The target is a bacterial lactoylglutathione lyase (glyoxalase I), an enzyme of methylglyoxal detoxification. The sequence shown may be a single domain.

Target sequence: MKLGYIVIYVEDVPQVINFYKSAFGFETRFIYEQQGNIDYGELETGDTVLAFASHQLGEMNLQGKYEKVSAKGNPFGYELAFVSDDVNAAYQKAIEAGAISVSEPTEKPWGQTVAYVRAQEGTLIEICNPIPK

Starting minibinder, 78 residues: GRARSRREGNPADSPAAPFIVQTLVERLAERGLEAPAEEVARAFRRAMDALPDEVVKRTSASPESESFQAVRRELFGQ

The site lies mostly on the target's β-strands, which present the aromatic residues Tyr5, Phe30, Tyr32 and Tyr40 alongside the polar Glu33 and Gln34. Leu57 and Met60 add a helical flank. The binder meets this surface with an early loop, its first helix, and a short strand that pairs with the backbone of target Ile31.

All structures and binding effects described here are computed, with none measured.

## Candidate 1: A61Q, S62N

With binder mutations A61Q and S62N, predicted affinity is lower than at the start. In the loop after the strand, Gln61 gains hydrogen bonds to target Tyr32 and the Glu33 backbone, while Asn62 loses serine's faint contact with target Gln34. Binder Ser14 also leaves target Phe30, though packing grows elsewhere. The contacts do not readily explain the drop, and the starting design remains the incumbent.

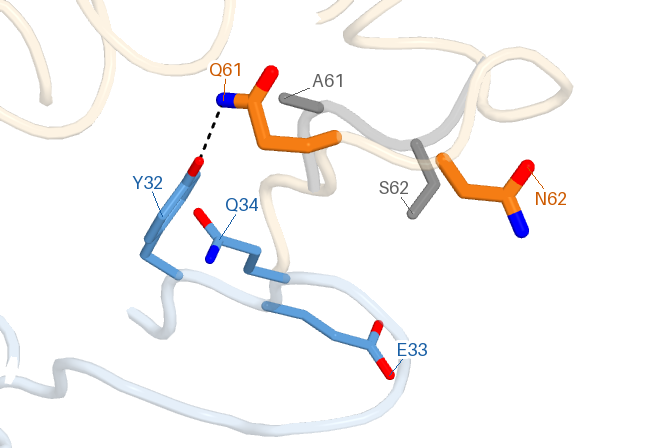
A61Q and S62N near target Tyr32, Glu33 and Gln34, with old side chains gray, new ones orange and target residues blue. Here and below, any dashes link polar atoms that lie close in one sampled model; some don't hold up in repeat predictions, and the text doesn't count them.

## Candidate 2: P11F, I20F

Combining P11F and I20F sends computed binding down sharply. In the incumbent, loop residue Pro11 rests on target Phe30 and helix residue Ile20 on target Tyr32. The candidate cannot be placed reliably on the target. The added rings may crowd this aromatic surface, but neither can be blamed alone.

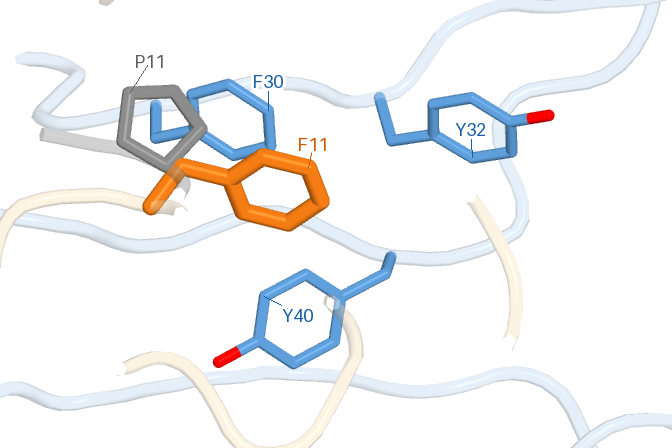
P11F with target Phe30, Tyr32 and Tyr40.

## Candidate 3: G9P, D13G, I20L

The candidate carrying G9P, D13G and I20L is predicted to bind worse. Pro9 now lies against target Arg29, and Leu20 keeps the contact with target Tyr32, but Gly13 loses the backbone hydrogen bond that Asp13 makes to target Tyr5. A loop loosened by glycine is one possible cause.

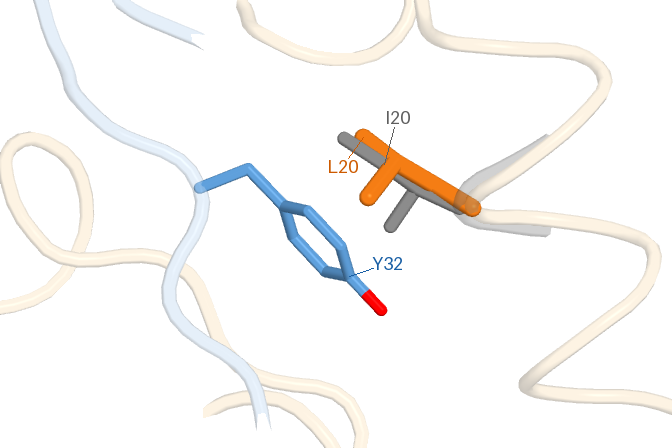
I20L beside target Tyr32.

## Candidate 4: I20P

I20P alone makes predicted affinity far lower. Ile20 packs against target Tyr32, whereas the proline variant has no dependable binding pose. Proline lacks the amide hydrogen a helix needs, so it probably distorts the first helix.

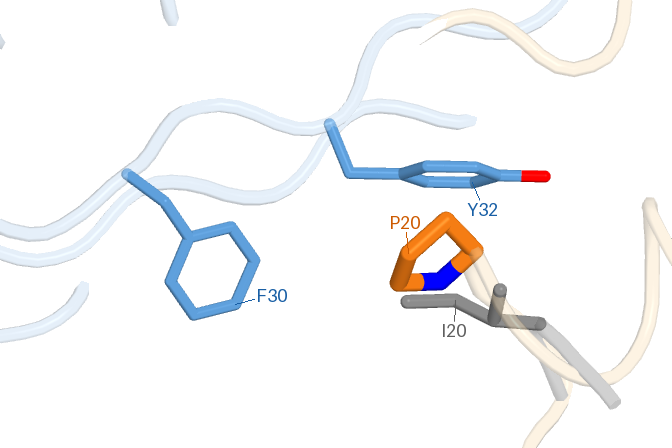
I20P laid onto the earlier design's pose, near target Phe30 and Tyr32.

## Candidate 5: T59V

Computed binding goes up with T59V, which becomes the incumbent. Thr59, in the binder's strand, offers only a backbone hydrogen bond to target Ile31. Val59 keeps it, adds another to target Glu33, and packs against target Phe30 and Tyr32. Swapping a hydroxyl for a methyl preserves the β-branched shape that strands favor and likely suits the two rings better.

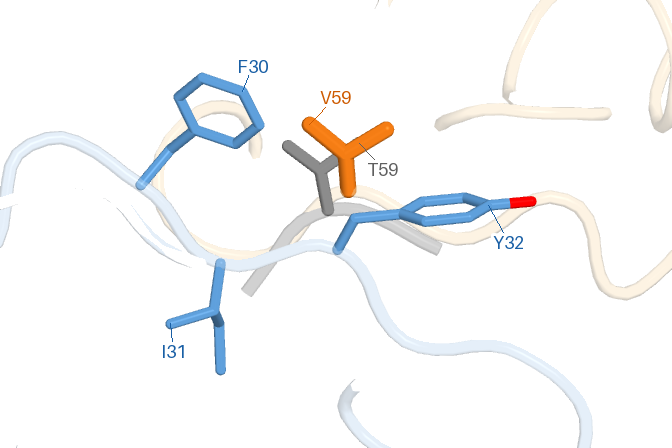
T59V with target Phe30, Ile31 and Tyr32.

## Candidate 6: S62E

S62E leaves predicted affinity about the same. Ser62 has no lasting target contact, while Glu62 hydrogen-bonds to target Gln34 and lies against Gln34 and Gln35. Such polar contacts may only repay the cost of displacing water. The mutation is not kept here.

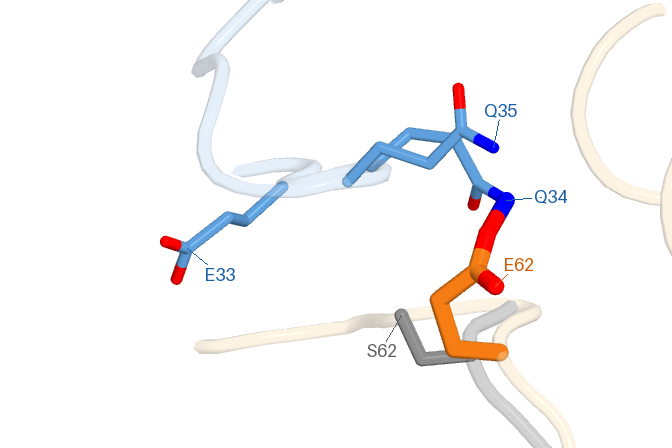
S62E near target Glu33, Gln34 and Gln35.

## Candidate 7: P15L

After P15L, the design is predicted to bind worse. Pro15 sits on target Tyr5, whereas leucine reaches Val7 and Tyr40 instead. The binder loop loses hydrogen bonds from Asp13 to target Tyr5 and from Ser14 to target Tyr40 and Glu42. Proline's rigid ring plausibly holds this loop in shape, and it stays.

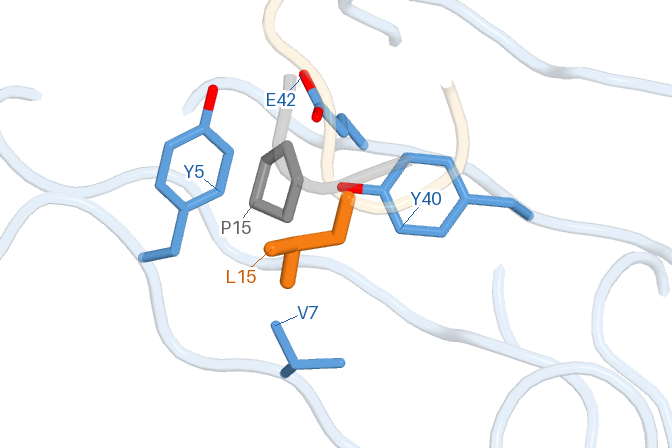
P15L among target Tyr5, Val7, Tyr40 and Glu42.

## Candidate 8: T23N, A61T

Predicted affinity is higher with T23N and A61T, and both join the incumbent. On the first helix, Asn23 retains threonine's hydrogen bond to target Gln34 and adds one to target Tyr32. Thr61 packs against that tyrosine as alanine does, but also hydrogen-bonds to it and pairs with the target Glu33 backbone. Engaging the tyrosine's polar side as well as its ring may be the benefit, though the two mutations cannot be separated.

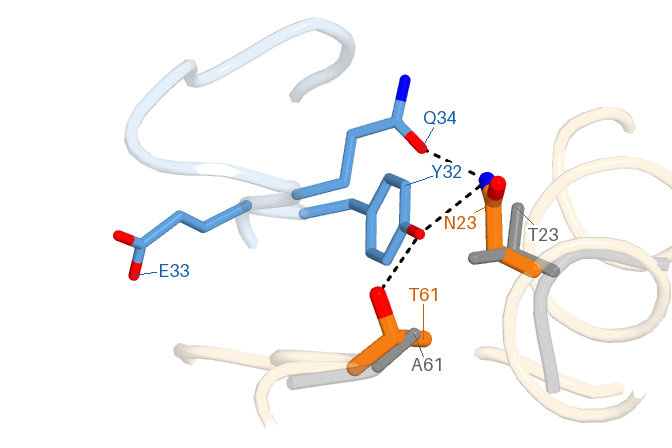
A61T and T23N around target Tyr32, Glu33 and Gln34.

## Candidate 9: V56M, R58Y, V59L

Together, V56M, R58Y and V59L leave computed binding essentially unchanged, so the incumbent stands. Met56, like valine, only grazes the target. Tyr58 trades arginine's salt bridge with target Glu33 for packing, while binder Ser60 gains a hydrogen bond to that glutamate. Leu59 reproduces the contacts of Val59, suggesting that another aliphatic side chain can serve there.

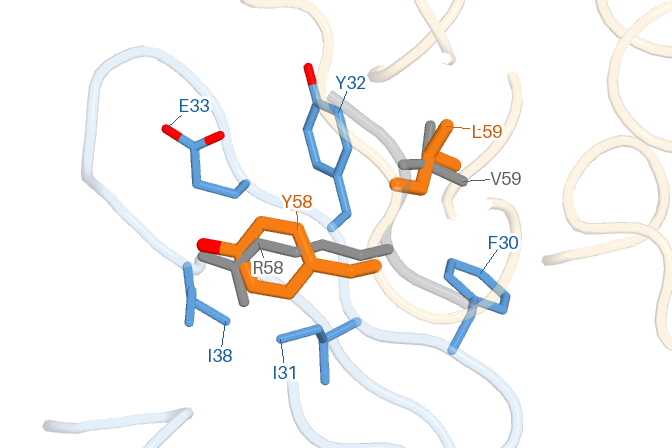
V59L and R58Y along target Phe30, Ile31, Tyr32 and Glu33.

## Candidate 10: A16K, I20M

With A16K and I20M, the design is predicted to bind about equally well, and neither is kept. Lys16 retains alanine's contact with target Tyr40, reaches target Leu57 and hydrogen-bonds to target Tyr9. Met20 extends from target Tyr32 to Phe30 and Tyr40. These gains may be offset by the cost of ordering two flexible side chains and by the loss of binder Arg58's salt bridge.

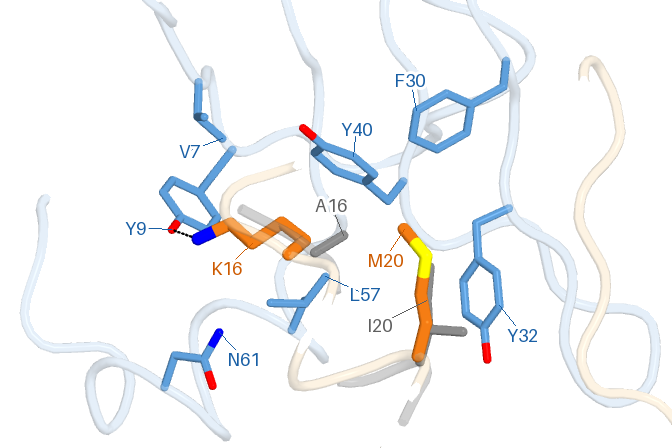
A16K and I20M with target Tyr9, Phe30, Tyr32, Tyr40 and Leu57.

## Candidate 11: F19G

F19G brings computed binding down steeply. From the first helix, Phe19 spans target Tyr32, Leu57 and Met60, while glycine merely brushes Met60. Binder Ser14 also loses its hydrogen bonds to target Tyr40 and Glu42. Removing the ring probably leaves a hydrophobic patch unfilled, and glycine may weaken the helix too.

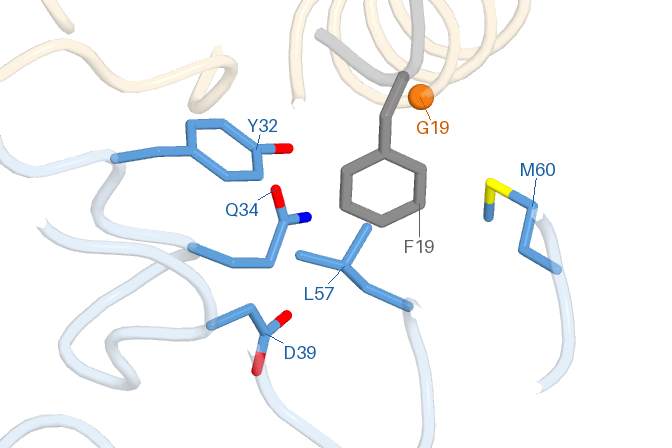
F19G facing target Tyr32, Leu57 and Met60.

## Candidate 12: P11W, I20W

The pair P11W and I20W is predicted to bind far worse. In place of the compact contacts with target Phe30 and Tyr32, no trustworthy pose emerges. This echoes the phenylalanine pair and suggests that at least one of these positions has no room for a large, rigid ring.

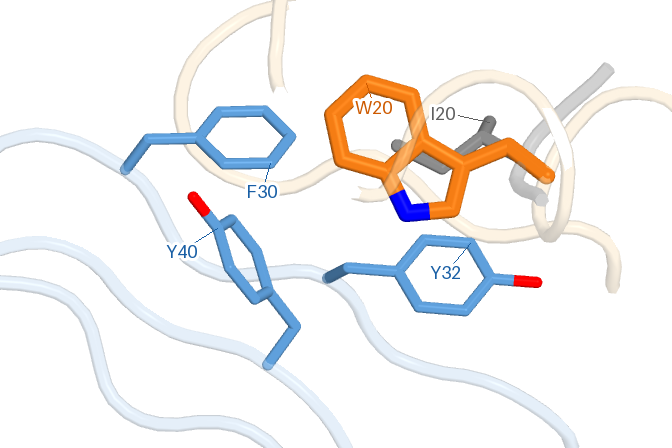
I20W near target Phe30, Tyr32 and Tyr40.

## Candidate 13: L28F

Predicted affinity holds level with L28F. Neither leucine nor phenylalanine at this first-helix position makes sustained contact with the target, which fits the result. The incumbent is unchanged.

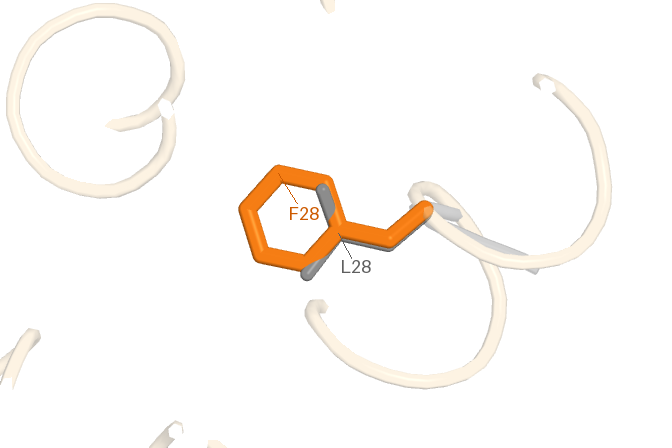
L28F, with no target residue close enough to draw.

## Candidate 14: R7E

R7E has little effect on computed binding and is not adopted. Arg7, in the early loop, has no stable target partner, and Glu7 only skims target Arg29, forming no salt bridge despite their opposite charges. Binder Val59 loses its contact with target Phe30 at no evident net cost.

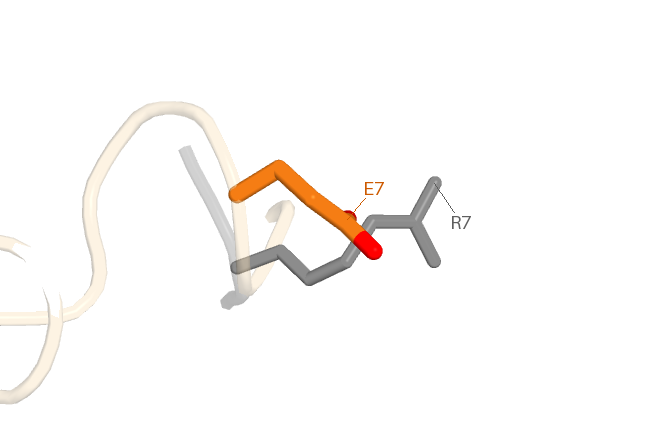
R7E, with no target residue near enough to be shown.

## Candidate 15: P18D, L28F, S62E

With P18D, L28F and S62E, the design is predicted to bind better, and all three enter the incumbent. Positions 18 and 28 stay off the target, while Glu62 gains a hydrogen bond to the target Gln35 backbone. Binder Ser14, Pro15 and Phe19 gain packing on target Tyr40, Val7 and Asp39 respectively, although binder Ser14 and Asn23 lose hydrogen bonds.

L28F and S62E are each neutral alone, the latter on an earlier incumbent, so the gain may come from P18D or from the combination. Aspartate near the start of a helix often stabilizes it, which could help indirectly.

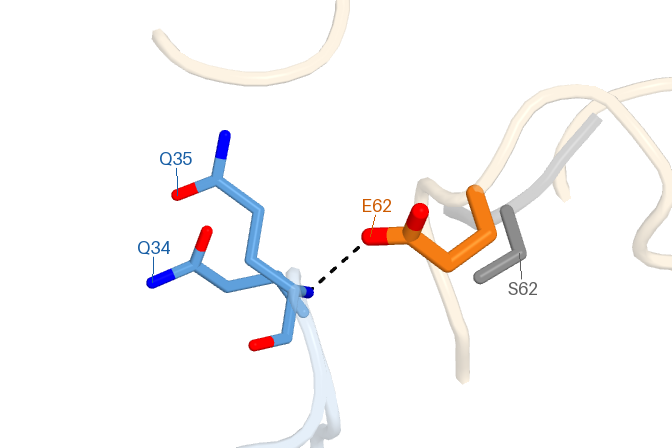
S62E beside target Gln34 and Gln35.

## Candidate 16: P15V, R58Q, V59R

Predicted affinity is far lower after P15V, R58Q and V59R. No reliable pose remains, so the new contacts are unknown. The mutations remove the proline resting on target Tyr5 and Val7, take away the charge paired with target Glu33, and put a charge where valine meets target Phe30 and Tyr32. Any of these could contribute.

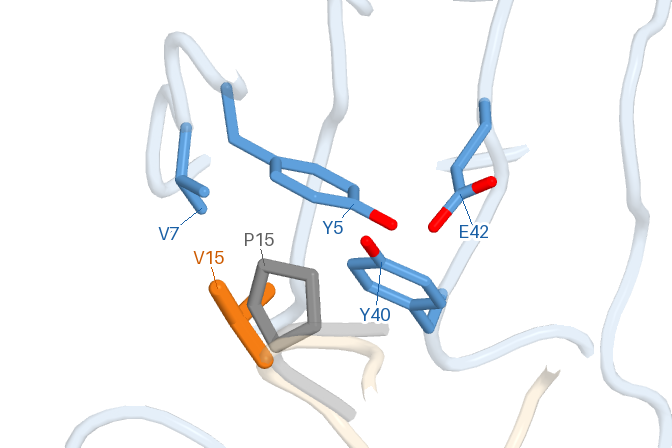
P15V with target Tyr5, Val7, Tyr40 and Glu42.

## Candidate 17: R27T, V59S, E62S

Under R27T, V59S and E62S, computed binding goes down by a wide margin. Position 27 remains peripheral, and Ser62 still bonds to the target Gln35 backbone. Ser59 preserves the strand pairing but loses valine's packing on target Tyr32. Elsewhere, binder Ser14 loses its aromatic contacts and Arg58 its salt bridge, despite gains at Ile20 and Asn23. A small polar residue at 59 is a likely cause, consistent with the benefit of T59V, though it is not isolated here.

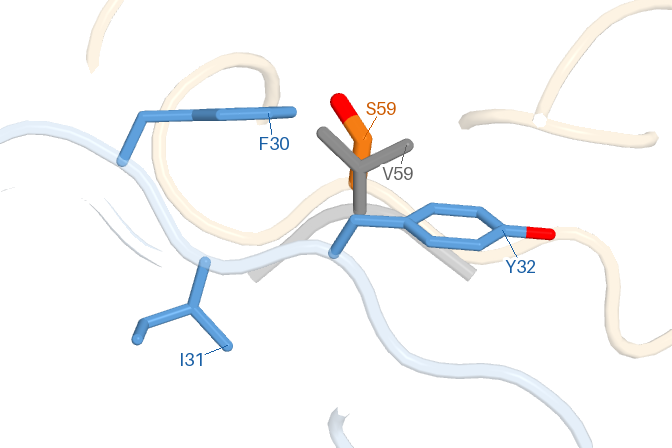
V59S against target Phe30, Ile31 and Tyr32.

## What the predictions favor

The best design is candidate 15, which carries P18D, T23N, L28F, T59V, A61T and S62E. It is predicted to bind far better than the start, and its interface is modelled with confidence.

Final sequence: GRARSRREGNPADSPAADFIVQNLVERFAERGLEAPAEEVARAFRRAMDALPDEVVKRVSTEPESESFQAVRRELFGQ

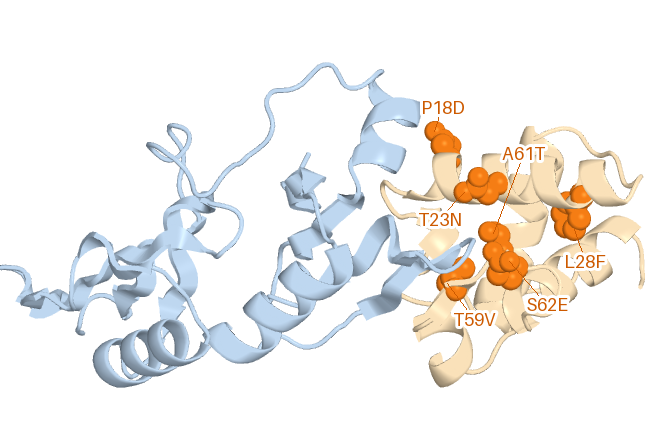
The final complex, with the target pale blue, the binder pale orange and side chains that differ from the start as orange spheres.

The predictions favor a binder that pairs its backbone with target Ile31 and Glu33 while surrounding target Tyr32. On the binder, that means an aliphatic residue such as valine or leucine at 59, a phenylalanine at 19 reaching target Leu57 and Met60, and a nonaromatic hydrophobe such as isoleucine at 20. Compact hydrogen-bonding residues, Asn23 and Thr61, help as a pair. Pro11 and Pro15 seat the loop on target Phe30 and Tyr5. Binder Arg58 and Glu62 supply polar contacts, though neither appears decisive alone.

The predictions disfavor glycine at 19, proline at 20, leucine at 15, large rings at 11 and 20 together, and probably polar or charged residues at 59. Extra contacts alone do not reliably raise computed binding, especially when they displace existing ones.